# Mutating a minibinder against thioredoxin

An exposed tryptophan sits just ahead of the two active-site cysteines of thioredoxin. The surface around it was the target for a helical minibinder of 78 residues.

Target sequence: MADNVIIITQDELDEVRSNNPKLVVDCWADWCGPCRLLTPILEKLAQDYAGRITFAKMNVDENQEAAQRFRIMAIPTILVFKDGKVVDQLIGLMPREDIEEVLRKHF

Starting binder: DPNLNISEEEVEALLSYMLEKWKEFAKKYGAEKYFSFMGAIVKELRPKVRKAGITDEEFDYVISLFQLRMKKLPDAAQ

Every structure and binding outcome here came from prediction, and nothing was measured.

In the starting model, binder residues Phe35, Met38, Val42, Ile63 and Gln67 surrounded the target's Trp31. The binder's Tyr34 and Gln67 hydrogen-bonded to the target backbone at Met73 and Ile75, respectively. Each step mutated the template, meaning the best design so far.

## Step 1: Gln67Glu

Gln67Glu came out far behind in the prediction. The glutamine had rested against target Trp31 and Ala74 while bonding to the Ile75 backbone, but glutamate gave no reliable pose. Burying a charge and losing a hydrogen-bond donor were plausible causes.

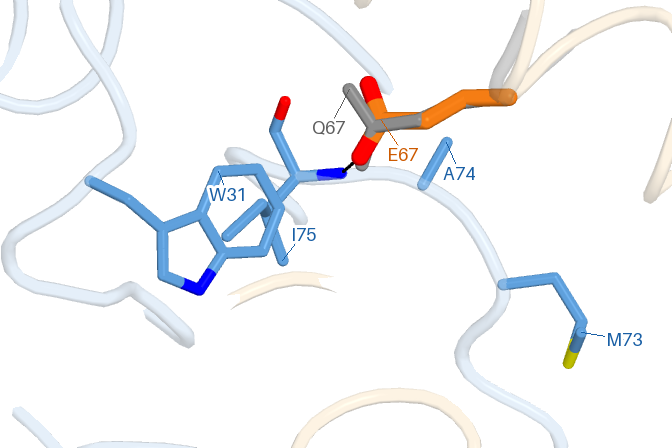
Gln67Glu near target Trp31, Met73, Ala74 and Ile75, with the old side chain gray, the new one orange and target residues blue. Here and below, any dashes link polar atoms that lie close in one sampled model; the discussion ignores those that don't recur across predictions.

## Step 2: Glu32Gln/Gln67Gly

Glu32Gln/Gln67Gly was more likely to bind, by the model, and became the template. Binder loop position 32 lost its backbone hydrogen bond to target Gln68, and glycine gave up the bond to target Ile75. Farther along helix 3, however, binder Leu68 met target Ala74, and binder Lys71 bonded to the target's Gln89 and Arg71 backbone. Removing a side chain may have let the helix settle differently, though neither mutation was tested alone.

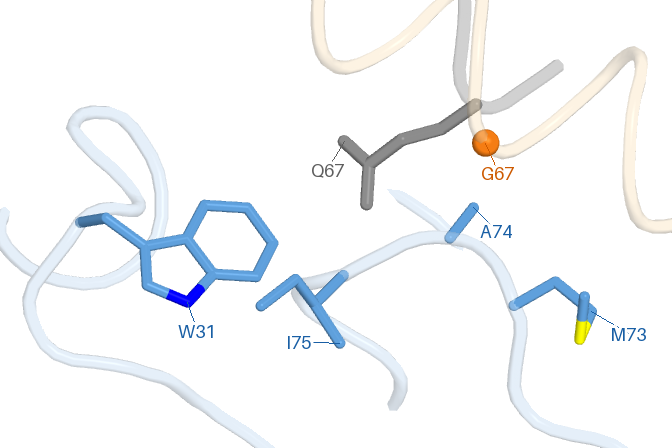
Gln67Gly beside target Trp31, Met73, Ala74 and Ile75.

## Step 3: Lys33Arg

Lys33Arg left the prediction about level and was not kept. Both positively charged side chains only grazed target Gln64 from the binder's loop.

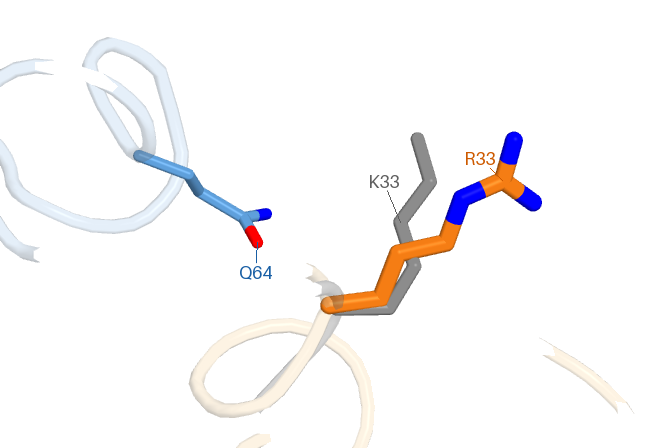
Lys33Arg near target Gln64.

## Step 4: Ser16Asn

With Ser16Asn, predicted binding was essentially unchanged, and the template stayed. Neither residue at this helix 1 position made lasting contact with the target.

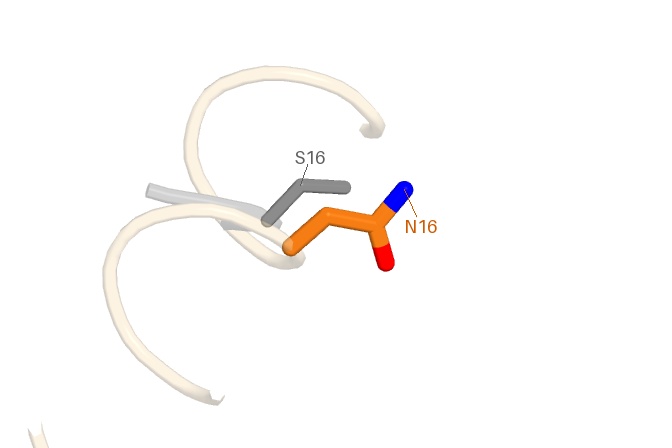
Ser16Asn, with no target residue close enough to draw.

## Step 5: Gly67Gln/Ala77Gln

Gly67Gln/Ala77Gln was expected to be a weaker binder. Binder Gln67 recovered its original contacts, and Gln77 bonded to target Arg71. Yet the binder lost the packing of Leu68 and Met70 against target Ala74 and Met73, along with Lys71's bond to the target Arg71 backbone. The added hydrogen bonds apparently did not repay those losses.

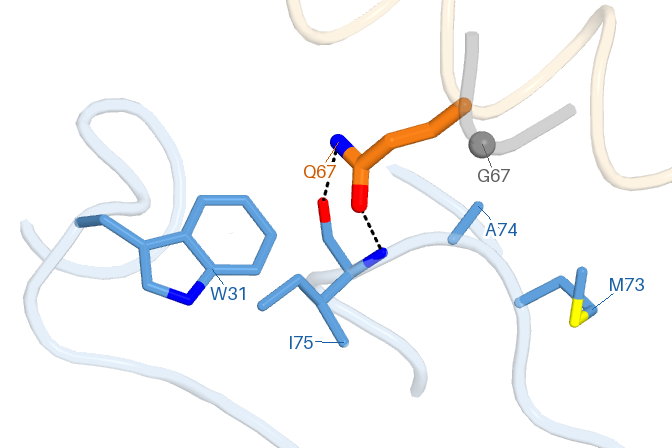
Gly67Gln with target Trp31, Met73, Ala74 and Ile75.

## Step 6: Phe35Gln/Ile63Tyr

Phe35Gln/Ile63Tyr roughly tied with the template in the prediction and was set aside. Binder position 35 lost packing against target Trp31, Met73 and Ile75 but bonded to the Ile72 backbone. Binder Tyr63 stayed against target Trp31 and added a bond to the Gly33 backbone. Gains and losses may have cancelled.

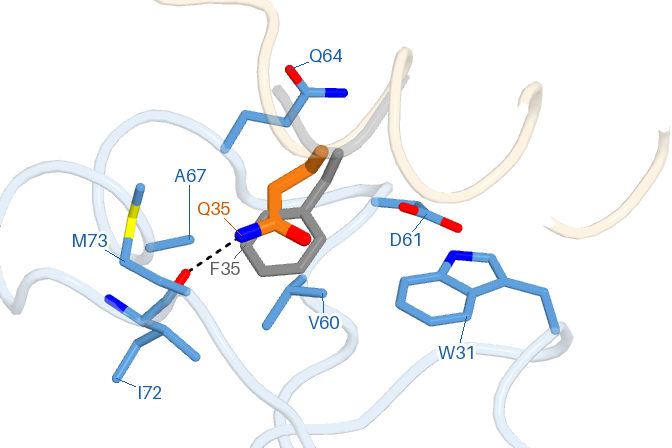
Phe35Gln among target Trp31, Val60, Gln64, Ala67, Ile72 and Met73.

## Step 7: Tyr34Ile/Arg46Ser/Ser64Val

By the model, Tyr34Ile/Arg46Ser/Ser64Val was far less likely to bind. Binder Tyr34 and Arg46 had bonded to the target backbone at Met73 and Trp31, while binder Ser64 made only glancing contact. The variant could not be placed reliably, perhaps because isoleucine lacks tyrosine's hydroxyl and serine lacks arginine's reach.

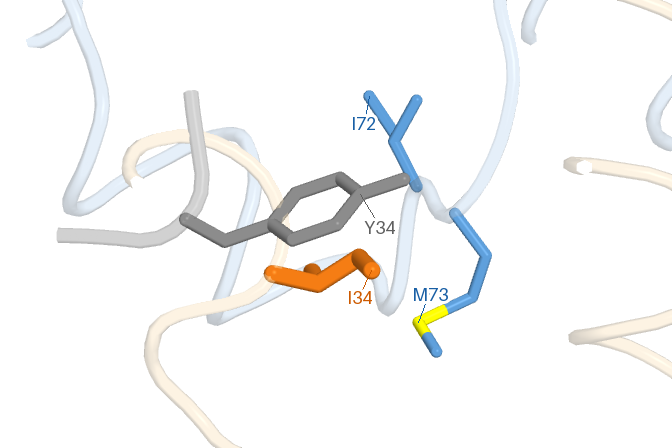
Tyr34Ile beside target Ile72 and Met73.

## Step 8: Lys33Arg/Met38Thr/Arg46His

Lys33Arg/Met38Thr/Arg46His fell far behind in the prediction, with no dependable pose. Since Lys33Arg alone had been neutral, suspicion fell on the other two mutations, which both shortened helix 2 side chains that had reached target Trp31.

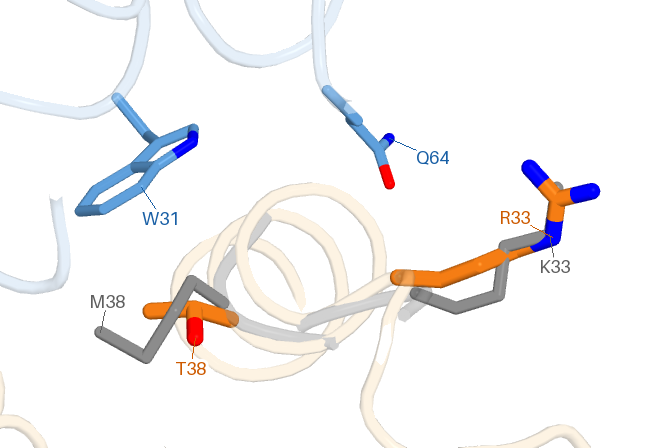
Met38Thr and Lys33Arg with target Trp31 and Gln64.

## Step 9: Asp60Ser

Asp60Ser gave a weaker predicted binder. Serine still lay against target Pro34, while binder Leu68 shifted from target Ala74 to Ile91. These contacts did not clearly explain the decline.

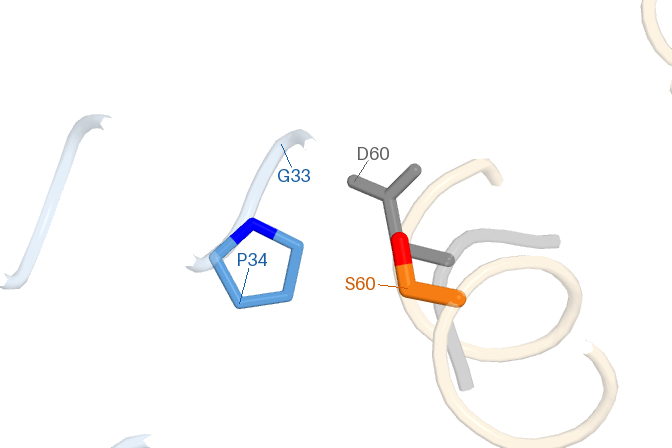
Asp60Ser next to target Gly33 and Pro34.

## Step 10: Leu68His/Ala77Arg

The prediction put Leu68His/Ala77Arg behind the template. Leucine had touched target Ala74, whereas histidine leaned on Ile91, and binder position 77 made no steady contact either way. A more polar residue may have suited this nonpolar patch less well, but its effect was not isolated.

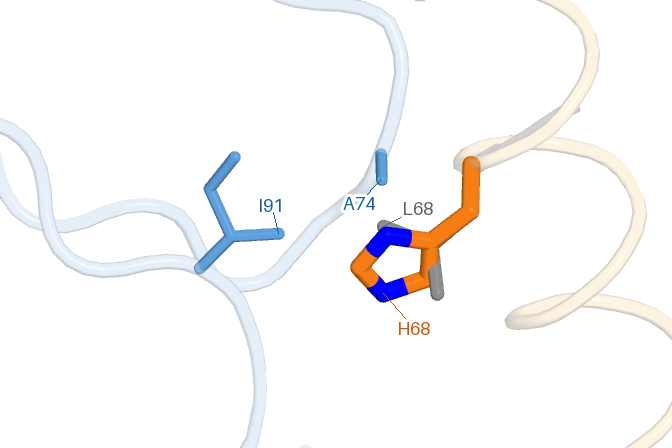
Leu68His near target Ala74 and Ile91.

## Step 11: Tyr34Met/Ser64Tyr/Leu68Val

Tyr34Met/Ser64Tyr/Leu68Val was expected to bind far more weakly, and its pose was uncertain. Methionine could not supply the tyrosine's hydrogen bond to target Met73. On helix 3, a bulky ring near target Ala74 and Ile75 and a shorter side chain at position 68 may also have spoiled the fit.

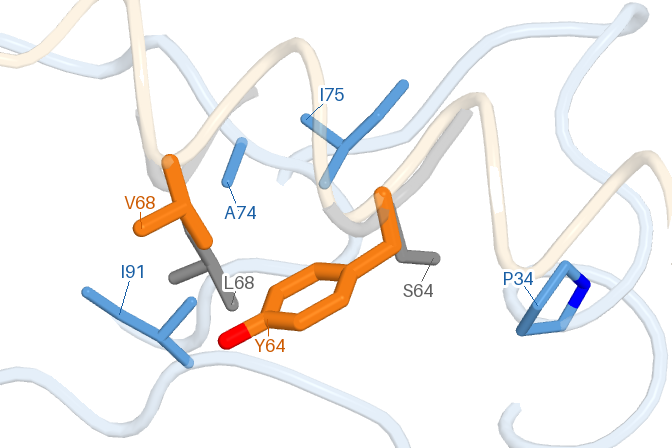
Ser64Tyr and Leu68Val, laid onto the earlier design's pose, with target Pro34, Ala74, Ile75 and Ile91.

## Step 12: Gly39Lys

Gly39Lys came out ahead in the prediction and was carried forward. Glycine had scarcely reached target Trp31, whereas lysine packed against it from helix 2. Lysine's long hydrocarbon stem can cover an aromatic ring while its charge stays in water. It also favors a helix more than glycine does, and either property could have helped.

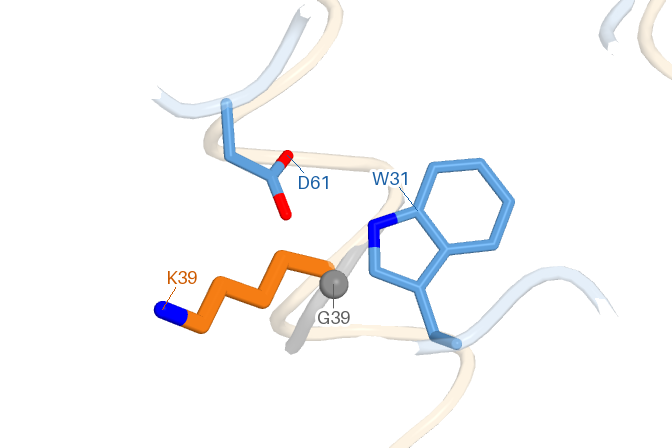
Gly39Lys with target Trp31 and Asp61.

## Step 13: Tyr34Phe/Ser36Leu

Tyr34Phe/Ser36Leu made binding much less likely in the model. Phenylalanine still touched target Met73 but lost the bond to its backbone. Leucine lost serine's bond to target Gln64, which also slipped away from binder Phe35. Nonpolar bulk appeared to be a poor substitute for this pair of hydroxyl groups.

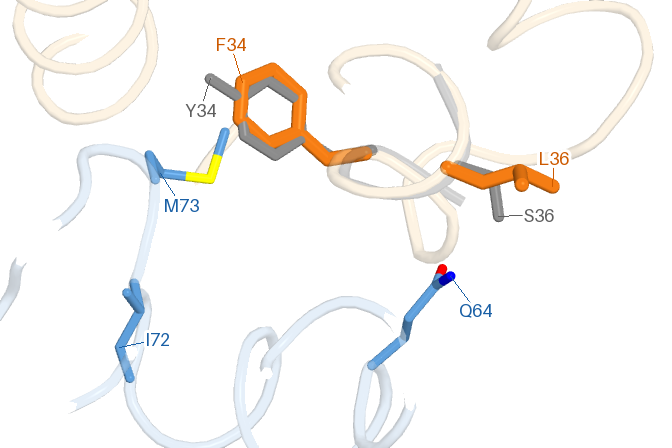
Tyr34Phe and Ser36Leu beside target Gln64, Ile72 and Met73.

## Step 14: Ile63Val

Ile63Val made little difference to the prediction and was not adopted. The shorter valine only brushed target Trp31, suggesting that isoleucine's closer packing there was dispensable.

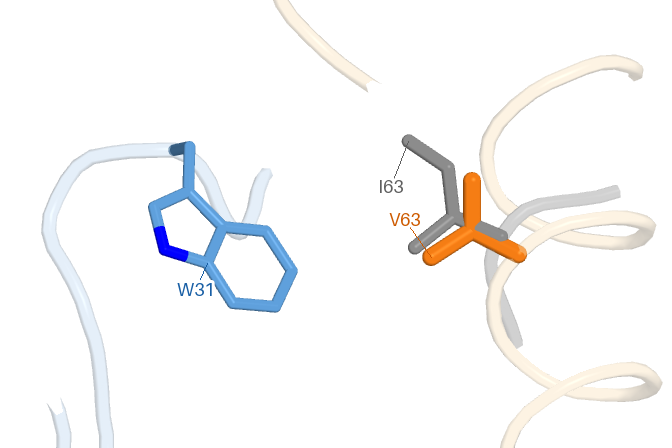
Ile63Val near target Trp31.

## Step 15: Val42Ile/Asp60Glu/Met70Phe

Val42Ile/Asp60Glu/Met70Phe finished far behind in the prediction. The original binder residues had fitted against target Trp31, Pro34 and Met73, respectively. All three replacements were larger, so crowding was possible, but there was no trustworthy pose to confirm it.

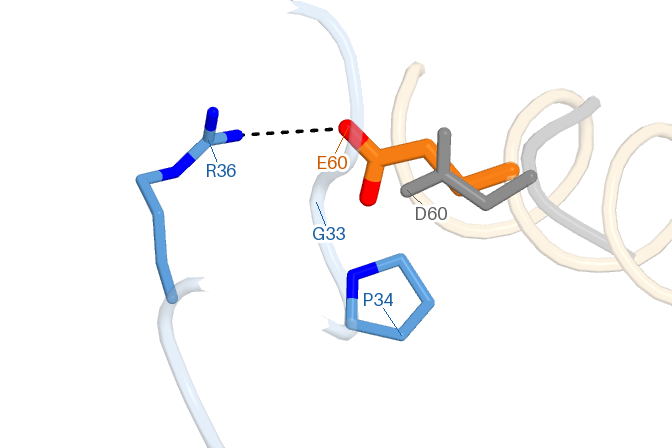
Asp60Glu with target Gly33, Pro34 and Arg36.

## Step 16: Phe35Leu/Leu73Met/Pro74Leu

For Phe35Leu/Leu73Met/Pro74Leu, the model expected much weaker binding. Binder Phe35 had filled a pocket lined by target Trp31, Val60, Gln64, Ala67, Ile72, Met73 and Ile75. Leucine retained only Val60 and, unlike the earlier glutamine, offered no hydrogen bond in exchange. That loss may have outweighed binder Leu74's new contacts with target Arg71 and Met73. Binder position 73 stayed clear of the interface.

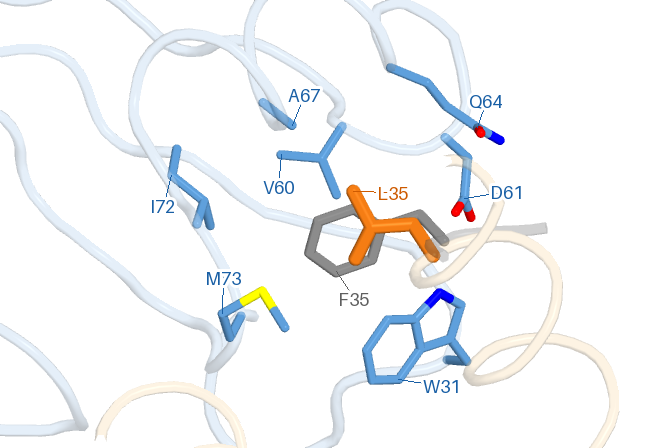
Phe35Leu among target Trp31, Val60, Gln64, Ala67, Ile72 and Met73.

## Step 17: Ile63Phe/Leu68Tyr

Ile63Phe/Leu68Tyr was far less likely to bind, according to the model. Binder position 63 remained against target Trp31, but binder Tyr68 merely skimmed target Ala74, where leucine had packed. A ring at 63 had been tolerated in step 6, which pointed tentatively to Tyr68, although the contacts hardly explained so large a drop.

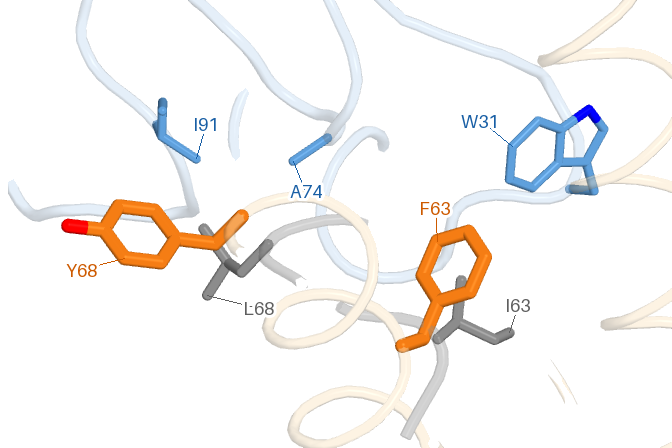
Leu68Tyr and Ile63Phe with target Trp31, Ala74 and Ile91.

## Step 18: Gln32Glu/Gly67Met/Pro74Ala

Gln32Glu/Gly67Met/Pro74Ala was expected to be a stronger binder and became the template. Position 32 remained peripheral. Where glycine had made little contact, methionine reached target Trp31, Ala74 and Ile75, plausibly filling the space without the cost of burying a polar group.

The binder's new Ala74 met target Met73, which proline had not, and its Gln78 bonded to target Arg71. Binder Leu68 and Lys71 gave up some contacts, and the net gain could not be assigned to one mutation.

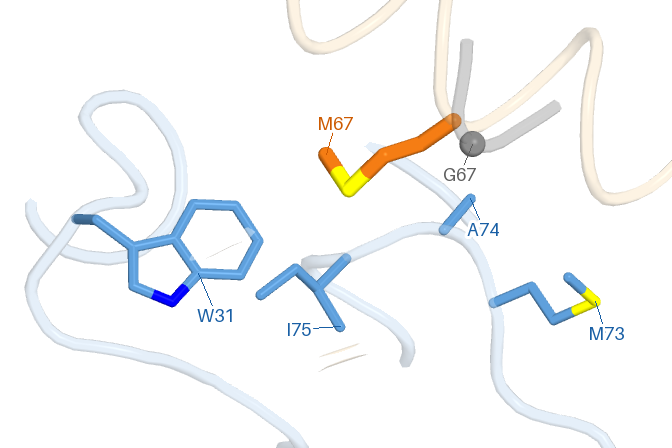
Gly67Met beside target Trp31, Met73, Ala74 and Ile75.

## Step 19: Tyr34Gln/Met38Gln/Asp60Glu

Tyr34Gln/Met38Gln/Asp60Glu trailed far behind in the prediction and yielded no credible pose. Polar amides replaced the binder side chains covering target Met73 and Trp31, and the acid beside target Pro34 grew longer. Lost nonpolar packing was a likely contributor.

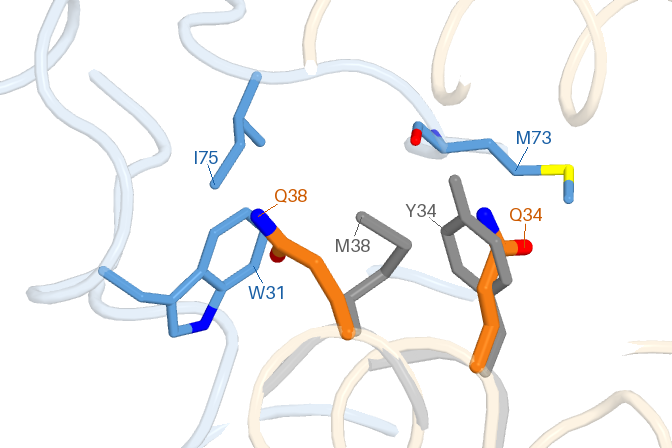
Met38Gln and Tyr34Gln, laid onto the earlier design's pose, with target Trp31, Met73 and Ile75.

## The final design and what the target wants

The best design came from step 18 and stood far ahead of the start in the prediction, with a confidently modelled interface. It carried Gly39Lys/Gln67Met/Pro74Ala, position 32 having returned to glutamate.

Final binder: DPNLNISEEEVEALLSYMLEKWKEFAKKYGAEKYFSFMKAIVKELRPKVRKAGITDEEFDYVISLFMLRMKKLADAAQ

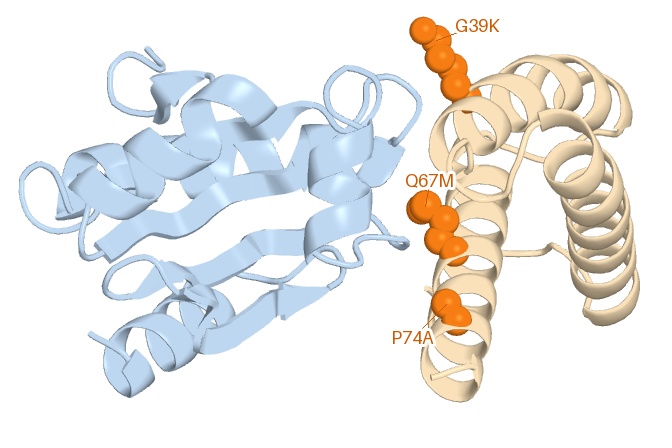
The final complex, with the target pale blue, the binder pale orange and side chains that differ from the start as orange spheres.

The predictions favored surrounding target Trp31 with nonpolar surface from binder Phe35, Met38, Val42, Met67 and the stem of Lys39. Beside that cluster, they favored hydroxyls on binder Tyr34 and Ser36, bonding to the target's Met73 backbone and Gln64. Binder Met70 and Ala74 covered target Met73, while binder Asp60, Lys71 and Gln78 met target Pro34, Ile91 and Arg71, respectively.

On the binder, the predictions clearly disfavored glutamate at 67 and preferred aspartate to serine at 60. Less directly, combined mutations argued against replacing Tyr34, Met38, Arg46 or Leu68, or shrinking Phe35 to leucine. Positions 16, 33 and 63 tolerated conservative changes.